# Substitutions in a minibinder against an anticodon-binding domain

The surface this binder covers, on the anticodon-binding domain-containing protein from Coemansia sp. RSA 1591, spans a loop rich in aromatic and aliphatic residues, a strand edge leading into a charged loop, and a helix with exposed leucines. The 65-residue minibinder meets it mainly with its first two helices and the loop between them.

Target: MGCYGIGVSRVLQAAAECSSSSRGLRWPVSIAPYLATLVPLNGNMEHATSVFATLSNICVDNVRVFADNVIVDDRSYLSPGFKLNDAQLLGIPITVVLGQKFKQSGHVEVQLRVPRLELGTCVAGVEVQGDGYEYKAFVHVDRLAEFLVGALEGQF

Starting binder: HDELKELSILIREVLRSRSSLFSPKSEKGDRNLDFIREVALAYRDKGMSIEKMIKKIKEYLKENQ

Modelled complex:
């Protein structure tokens, strides 16, 4: 992706246009229609309300950045792959997945599609995905809030 | 570019029913998500312009108010 060093509106337009060639839209955190998608899989629907509340109460720089900023994909008739592809297609910056590891050990999968996010080596267990703008991590639900605070600090 | 912000506002409006802590599962909420998915696919696969996406979403909101 060679769109850099231009104004904010140029960066936003280029990011959206570039995403049309591979995965759909990609929204910067500041203008995304929603900050996160919550995807309960494999019978984890009963836990979605608790995780939704956890997300909604997260504060970054004393602001509840997730308040009214989380959508839930609870379409139980759809395959896990379909729901995850939809979340990626919509370009919502964060996806939180309640999958097999949540059943096994309380770990949620967190996917981050935040432009210019630099987690580096300061966050253990994070994998860089795709074109370098996506990260994946498995995070215990009890540490989800602090993980997201750390990842999102300075992004707003 | 104000078009991207307008698109974002419109997508948010369509998907509002799924952002509540106590939103029950609903046919309308599922249809709204399916609709936005189809618009996003048209952008990705058919090259639909942002202006056309905005127009389609505005029409959808009028018909489904």
């Amino acid at each position: 992706m060679g769109c850099y060093g231009i104004g904010v509106s140029r960066v936003l337009q280029a990011a959206a246009e570039c995403s049309s060639s591979s995965r759909g839209l990609r929204w910067p955190v500041s203008i995304a229609p929603y900050l996160a998608t919550l995807v309960p899989l494999n019978g984890n629907m009963e836990h979605a309300t608790s995780v939704f509340a956890t997300l909604s109460n997260i504060c970054v720089d004393n602001v509840r950045v997730f308040a009214d900023n989380v959508i839930v994909d609870d379409r139980s008739y759809l395959s896990p792959g379909f729901k995850l592809n939809d979340a990626q297609l919509l370009g919502i910056p964060i996806t939180v997945v309640l999958g097999q590891k949540f059943k096994q050990s309380g770990h949620v999968e967190v996917q981050l599609r935040v432009p210019r996010l630099e987690l580096g080596t300061c966050v253990a267990g994070v994998e860089v995905q795709g074109d370098g703008y996506e990260y994946k991590a498995f995070v215990h639900v009890d540490r989800l809030a602090e993980f997201l605070v750390g990842a999102l600090e300075g992004q707003f | 570019h104000d078009e991207l912000k307008e698109l974002s506002i419109l997508i948010r409006e369509v998907l509002r029913s799924r952002s509540s802590l106590f939103s029950p599962k609903s046919e309308k909420g599922d249809r709204n998500l399916d609709f936005i998915r189809e618009v996003a696919l048209a952008y990705r696969d058919k090259g639909m312009s942002i202006e056309k996406m905005i127009k389609k979403i505005k029409e959808y909101l009028k018909e489904n108010q």

All structures and outcomes here are model predictions, and none has been checked by experiment. Each candidate is built on the template, meaning the best design so far, and compared with it. Residues belong to the binder unless marked as the target's.

## 1. Candidate R12L/L41I/M53L

R12L/L41I/M53L — predicted call: far worse. In helix 1, R12 hydrogen-bonds to target N69 and the backbone of target P33 and D68, whereas leucine only rests against target Y34. I41 still meets target L89, but L53 loses target L25. Losing the arginine's network is the likeliest cause, though it is not isolated.

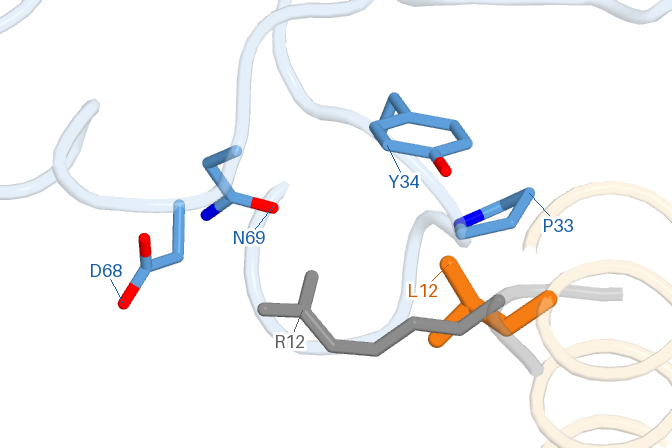
R12L beside target P33, Y34, D68 and N69, with the old side chain gray, the new one orange and target residues blue. The close-ups each come from a single predicted structure, whose polar contacts are dashed; the text counts only contacts that most of the models share.

## 2. Candidate K5D/D30H/Y43V

Relative to the template, K5D/D30H/Y43V seems to disfavor complex formation in the model. D5 nearly loses the contact K5 makes with target I31. In helix 2, H30 adds a hydrogen bond to target D74, and V43 keeps target L25. The shorter side chains at 5 and 43 may cost more than the histidine adds.

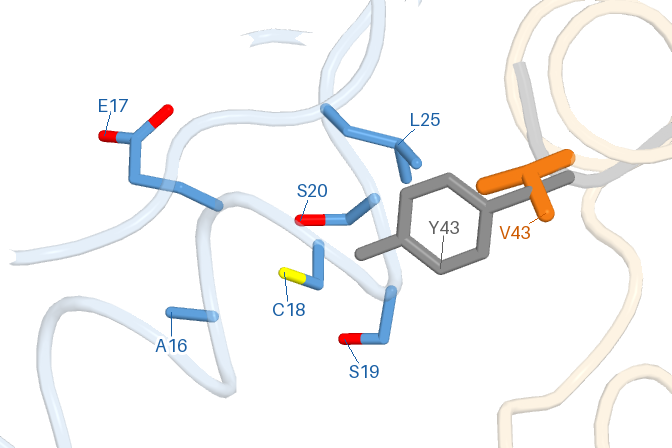
Y43V near target C18, S19 and L25.

## 3. Candidate R12I/L21V/L33Q

Under R12I/L21V/L33Q, predicted affinity moves sharply downward. I12 keeps only a contact with target P33, the shortened loop residue 21 leaves target T49 and F52, and the binder shifts position. Q33 stays against target R75. Again, a hydrocarbon side chain cannot replace arginine's hydrogen bonds, which probably contributes.

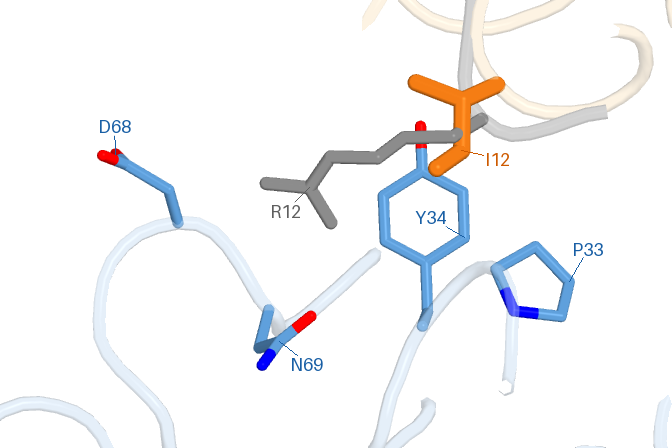
R12I beside target P33, Y34, D68 and N69.

## 4. Candidate S8V/R16G

The S8V/R16G variant is predicted to bind much less strongly, and it cannot be placed reliably on the target. S8 sits against target W27 and P33 and hydrogen-bonds to the backbone of target I31. Valine adds bulk and lacks the hydroxyl. R16 only grazes target Y34, but glycine could loosen helix 1, so either substitution may be responsible.

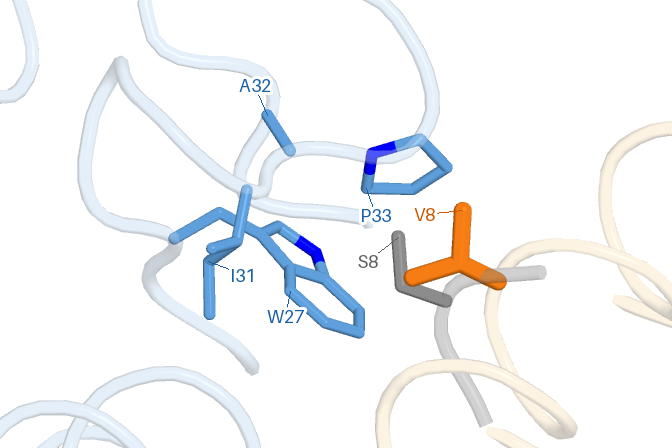
S8V among target W27, I31, A32 and P33.

## 5. Candidate R18Y/S19A

R18Y/S19A — predicted call: better. Y18 gives up a salt bridge to target D74 but lies against target R75 as well as I71, keeping the backbone pairing with target V72. A19 touches target Y34 as serine does, and D30 gains a hydrogen bond to target Y77. Aromatic packing may suit this strand edge, or alanine may steady the helix. Both substitutions enter the template.

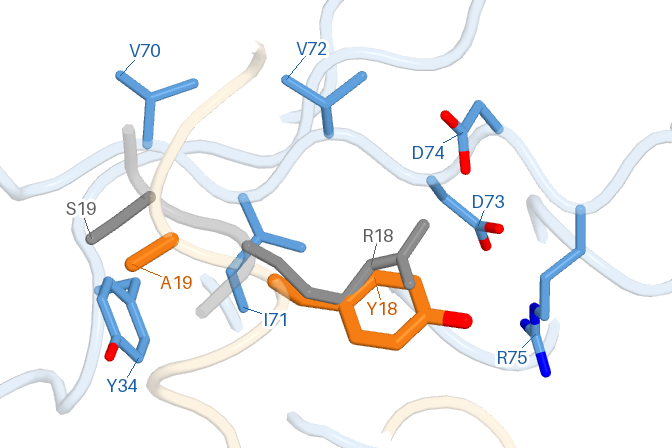
R18Y/S19A with target Y34, I71, V72, D74 and R75.

## 6. Candidate I11R

Relative to the template, I11R is predicted to strongly disfavor complex formation. I11 covers target W27 and P33, and the variant has no dependable bound arrangement. A plausible reading is that a charge on this nonpolar patch is costly when nothing compensates for it.

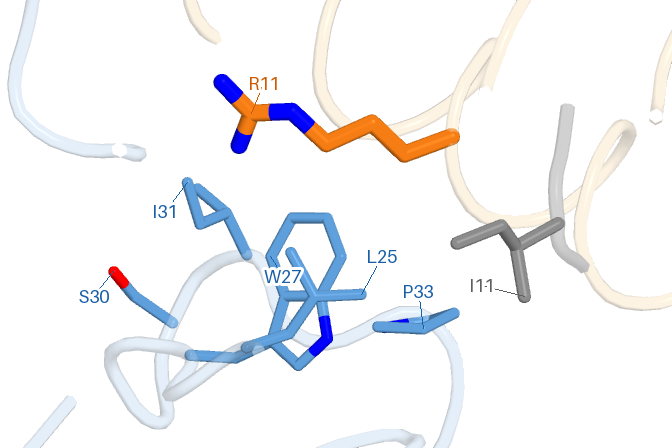
I11R laid onto the earlier design's pose, near target W27, I31 and P33.

## 7. Candidate L33F

Under L33F, computed affinity moves upward. From helix 2, leucine reaches only target R75, while phenylalanine also reaches target D86 and L90. The gain belongs to this substitution, probably because the ring fills the space between the target's loop and helix. F33 is carried forward.

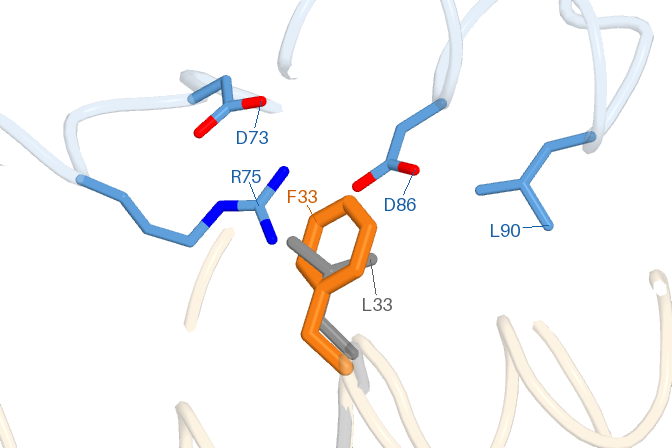
L33F among target D73, R75, D86 and L90.

## 8. Candidate K25L

The K25L variant is expected to bind about as strongly as the template. Either side chain leans on target D74 from the binder's loop, suggesting that the charge adds little in this template. K25 stays.

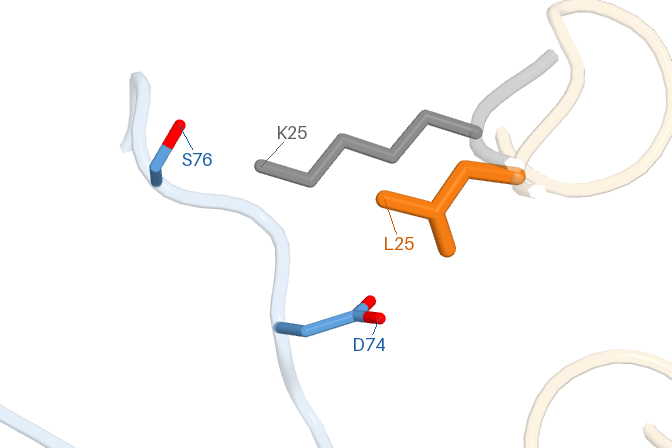
K25L next to target D74 and S76.

## 9. Candidate K5L/R16G/L41M

K5L/R16G/L41M — predicted call: worse. L5 still meets target I31, G16 grazes target Y34, and M41 meets target L89. The losses lie elsewhere, including the backbone hydrogen bonds from R12 to target Y34 and from Y18 to target V72. Glycine sits between those two binder residues and may unsettle the helix.

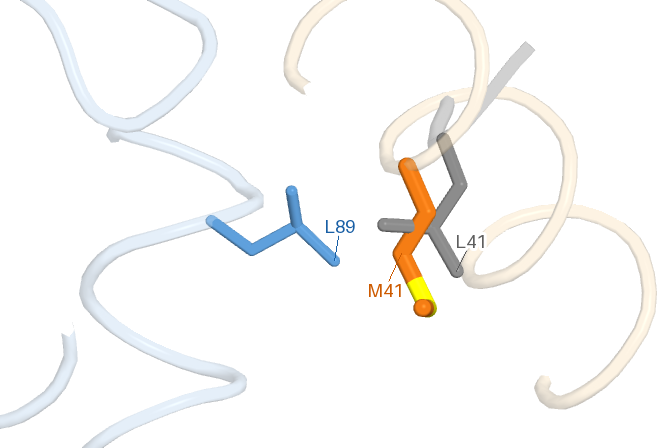
L41M against target L89.

## 10. Candidate L15M/F33D

Relative to the template, L15M/F33D seems to heavily disfavor the modelled complex, and no reliable placement emerges. L15 is only a marginal contact, whereas F33 lies against target R75, D86 and L90. Aspartate removes the ring and would put a negative charge near target D86, making it the stronger suspect.

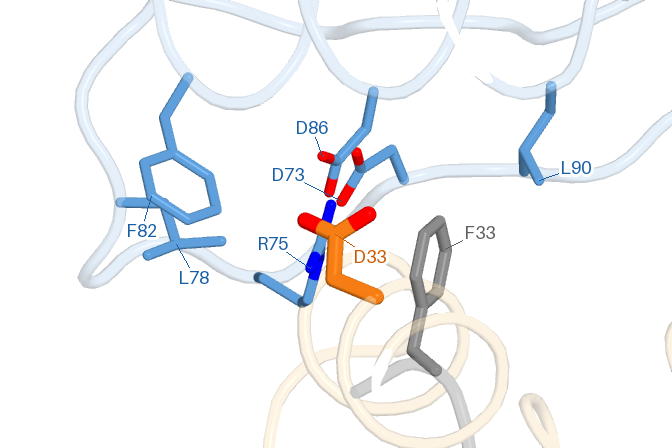
F33D laid onto the earlier design's pose, near target D73, R75, D86 and L90.

## 11. Candidate Y18R/A19Q/L21Y

Under Y18R/A19Q/L21Y, predicted affinity falls steeply. R18 recovers the salt bridge to target D74 but loses its packing and the backbone pairing with target V72. Q19 adds target D68. Where L21 nestles among target A48, T49, F52 and V72, tyrosine reaches only target F52, so it may be too large for that site.

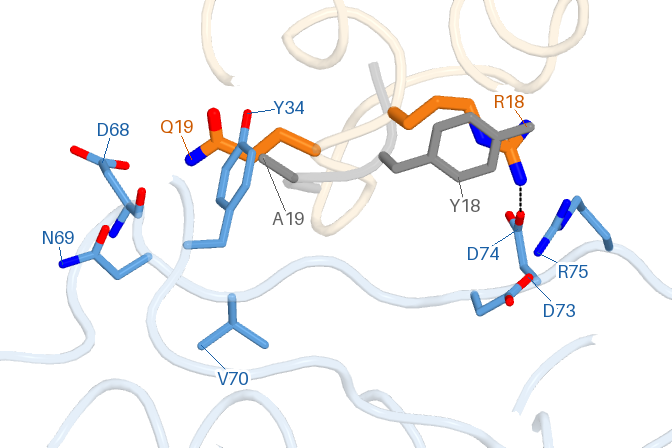
Y18R/A19Q with target Y34, D68, D74 and R75.

## 12. Candidate F22S/D30I

The F22S/D30I variant is predicted to bind more strongly. F22 has no consistent partner, and S22 just brushes target D74. I30 gives up a hydrogen bond to target Y77 but still lies against it. Nonpolar contact with that tyrosine could help, as could removing an idle aromatic from the loop. The template takes both.

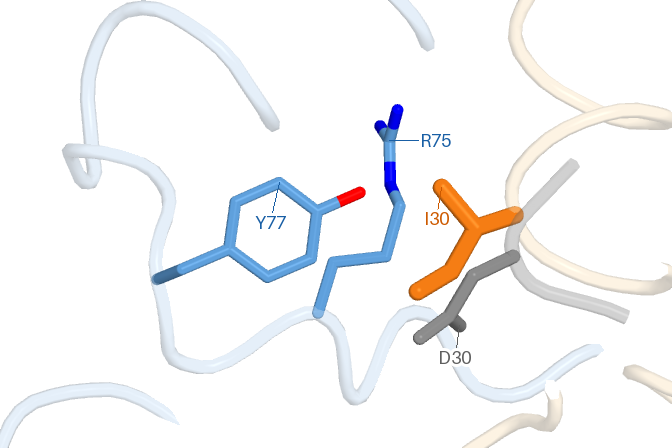
D30I beside target R75 and Y77.

## 13. Candidate A19I/R44Y

A19I/R44Y — predicted call: far worse. I19 keeps target Y34. In helix 2, Y44 lies along target S22 and R23 but drops the arginine's contacts with target G24 and L89. Those losses, or crowding by a branched residue at 19, may outweigh a new salt bridge from D45 to target R23.

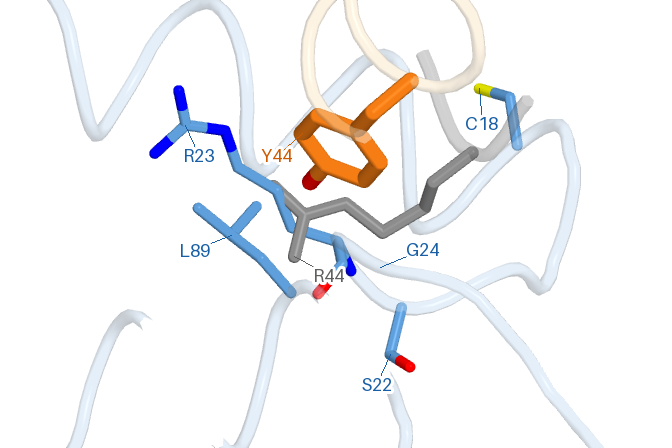
R44Y near target S22, R23, G24 and L89.

## 14. Candidate K25H/R44F

Relative to the template, K25H/R44F seems to leave predicted complex formation essentially unaffected. H25 trades a salt bridge with target D74 for a hydrogen bond to its backbone. F44 keeps target R23, G24 and L89 and adds target L25, hinting that coverage matters more than charge here. Neither is kept.

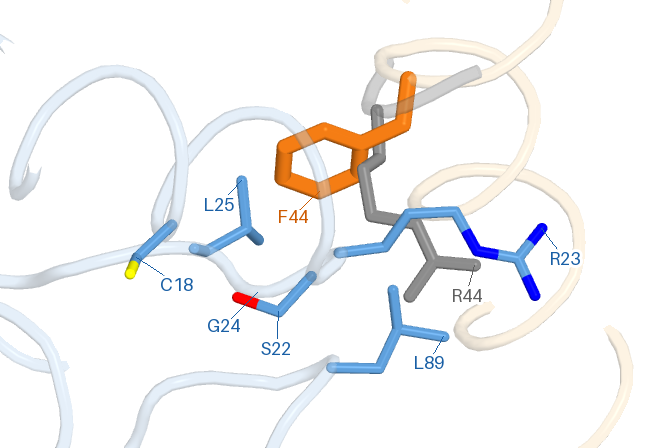
R44F with target R23, G24, L25 and L89.

## 15. Candidate A19L/F33Y

Under A19L/F33Y, modelled affinity moves downward. L19 skims target Y34 and nearby residues without settling against any, while Y33 keeps target R75, D86 and L90. Leucine may fit poorly, or the added hydroxyl may be costly to bury.

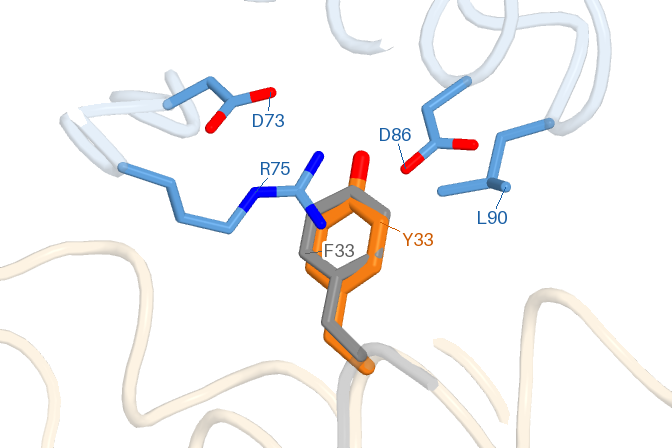
F33Y among target D73, R75, D86 and L90.

## 16. Candidate A19R/I30W

The A19R/I30W variant is expected to bind less strongly. Position 19 still meets target Y34 and position 30 target Y77, so the contacts do not explain the drop. Both side chains grow without finding new partners.

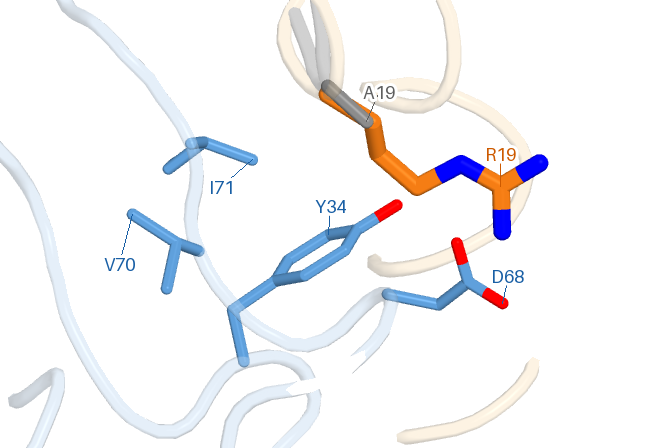
A19R near target Y34, D68, V70 and I71.

## 17. Candidate L15M/S20I

L15M/S20I — predicted call: no real difference. M15 grazes target Y34, I71 and L90 as leucine does, and I20 loses only a faint contact with target F52. The template stands. Tolerance of M15 here points further toward F33D as the problem in candidate 10.

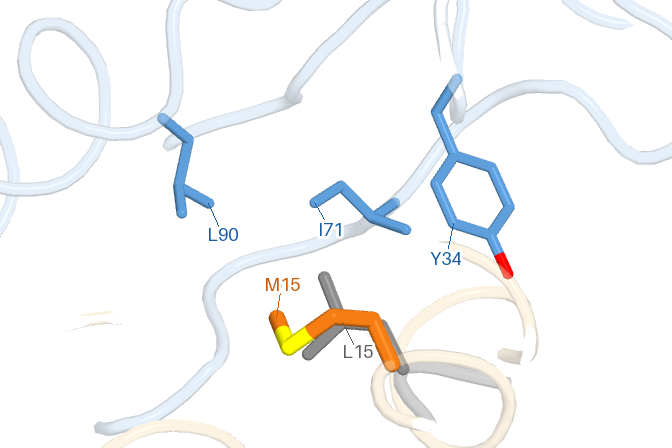
L15M near target Y34, I71 and L90.

## 18. Candidate E38D

Relative to the template, E38D is predicted to leave complex formation about the same. Neither acid holds a contact with the target from this helix 2 position, and the charge is conserved. E38 stays.

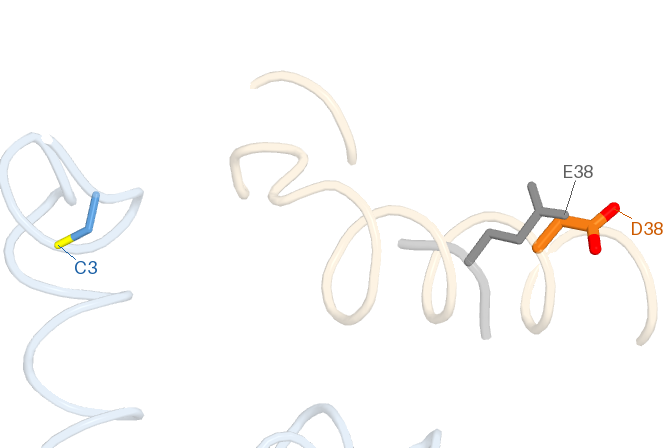
E38D with target C3.

## 19. Candidate I11R/K25R/A40D

Under I11R/K25R/A40D, predicted affinity moves upward, and all three are kept. R11 preserves the packing against target W27 and P33 and adds a hydrogen bond to the backbone of target L90. R25 keeps the salt bridge to target D74, which also gains a hydrogen bond from the S22 backbone. D40 stays against target L89.

I11R alone fares far worse in candidate 6, so context matters. D40 might offset the arginine's charge, or the substitutions adopted since then might hold it in a better position; no candidate separates these explanations.

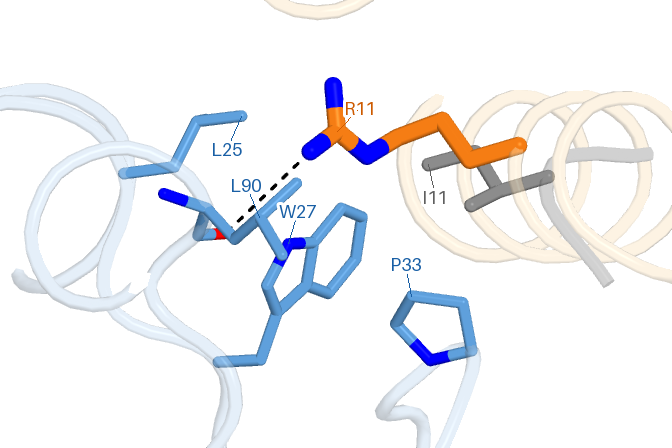
I11R with target L25, W27, P33 and L90.

## The final design

Candidate 19 is the best overall and is predicted to be far better than the start, with a confidently modelled interface. It carries I11R/R18Y/S19A/F22S/K25R/D30I/L33F/A40D.

Final binder: HDELKELSILRREVLRSYASLSSPRSEKGIRNFDFIREVDLAYRDKGMSIEKMIKKIKEYLKENQ

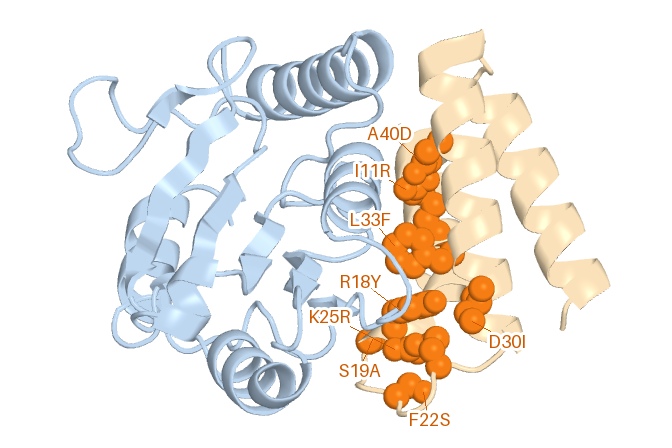
The final complex, with the target pale blue, the binder pale orange and side chains that differ from the start as orange spheres.

## What this target wants from a binder

In helix 1, the predictions favor a small hydrogen-bonding residue at 8 for the backbone of target I31, and arginine at 12 for target P33, D68 and N69. They favor tyrosine at 18, paired by its backbone with target V72, followed by alanine at 19. In the loop, leucine at 21 fits against target F52, while position 25 accepts several side chains beside target D74.

In helix 2, the clearest preference is phenylalanine at 33, between target R75, D86 and L90. Isoleucine at 30 appears to suit target Y77, and position 44 does best when it spans target R23, G24 and L89. R37 forms a salt bridge with target D86 in both the starting and final designs, though it is never varied.

The predictions argue against aliphatic residues at 12, glycine at 16, large side chains at 19 and aspartate at 33, although each warning rests on combined substitutions. Arginine at 11 is favored only in its final setting, so it should not be transferred on its own.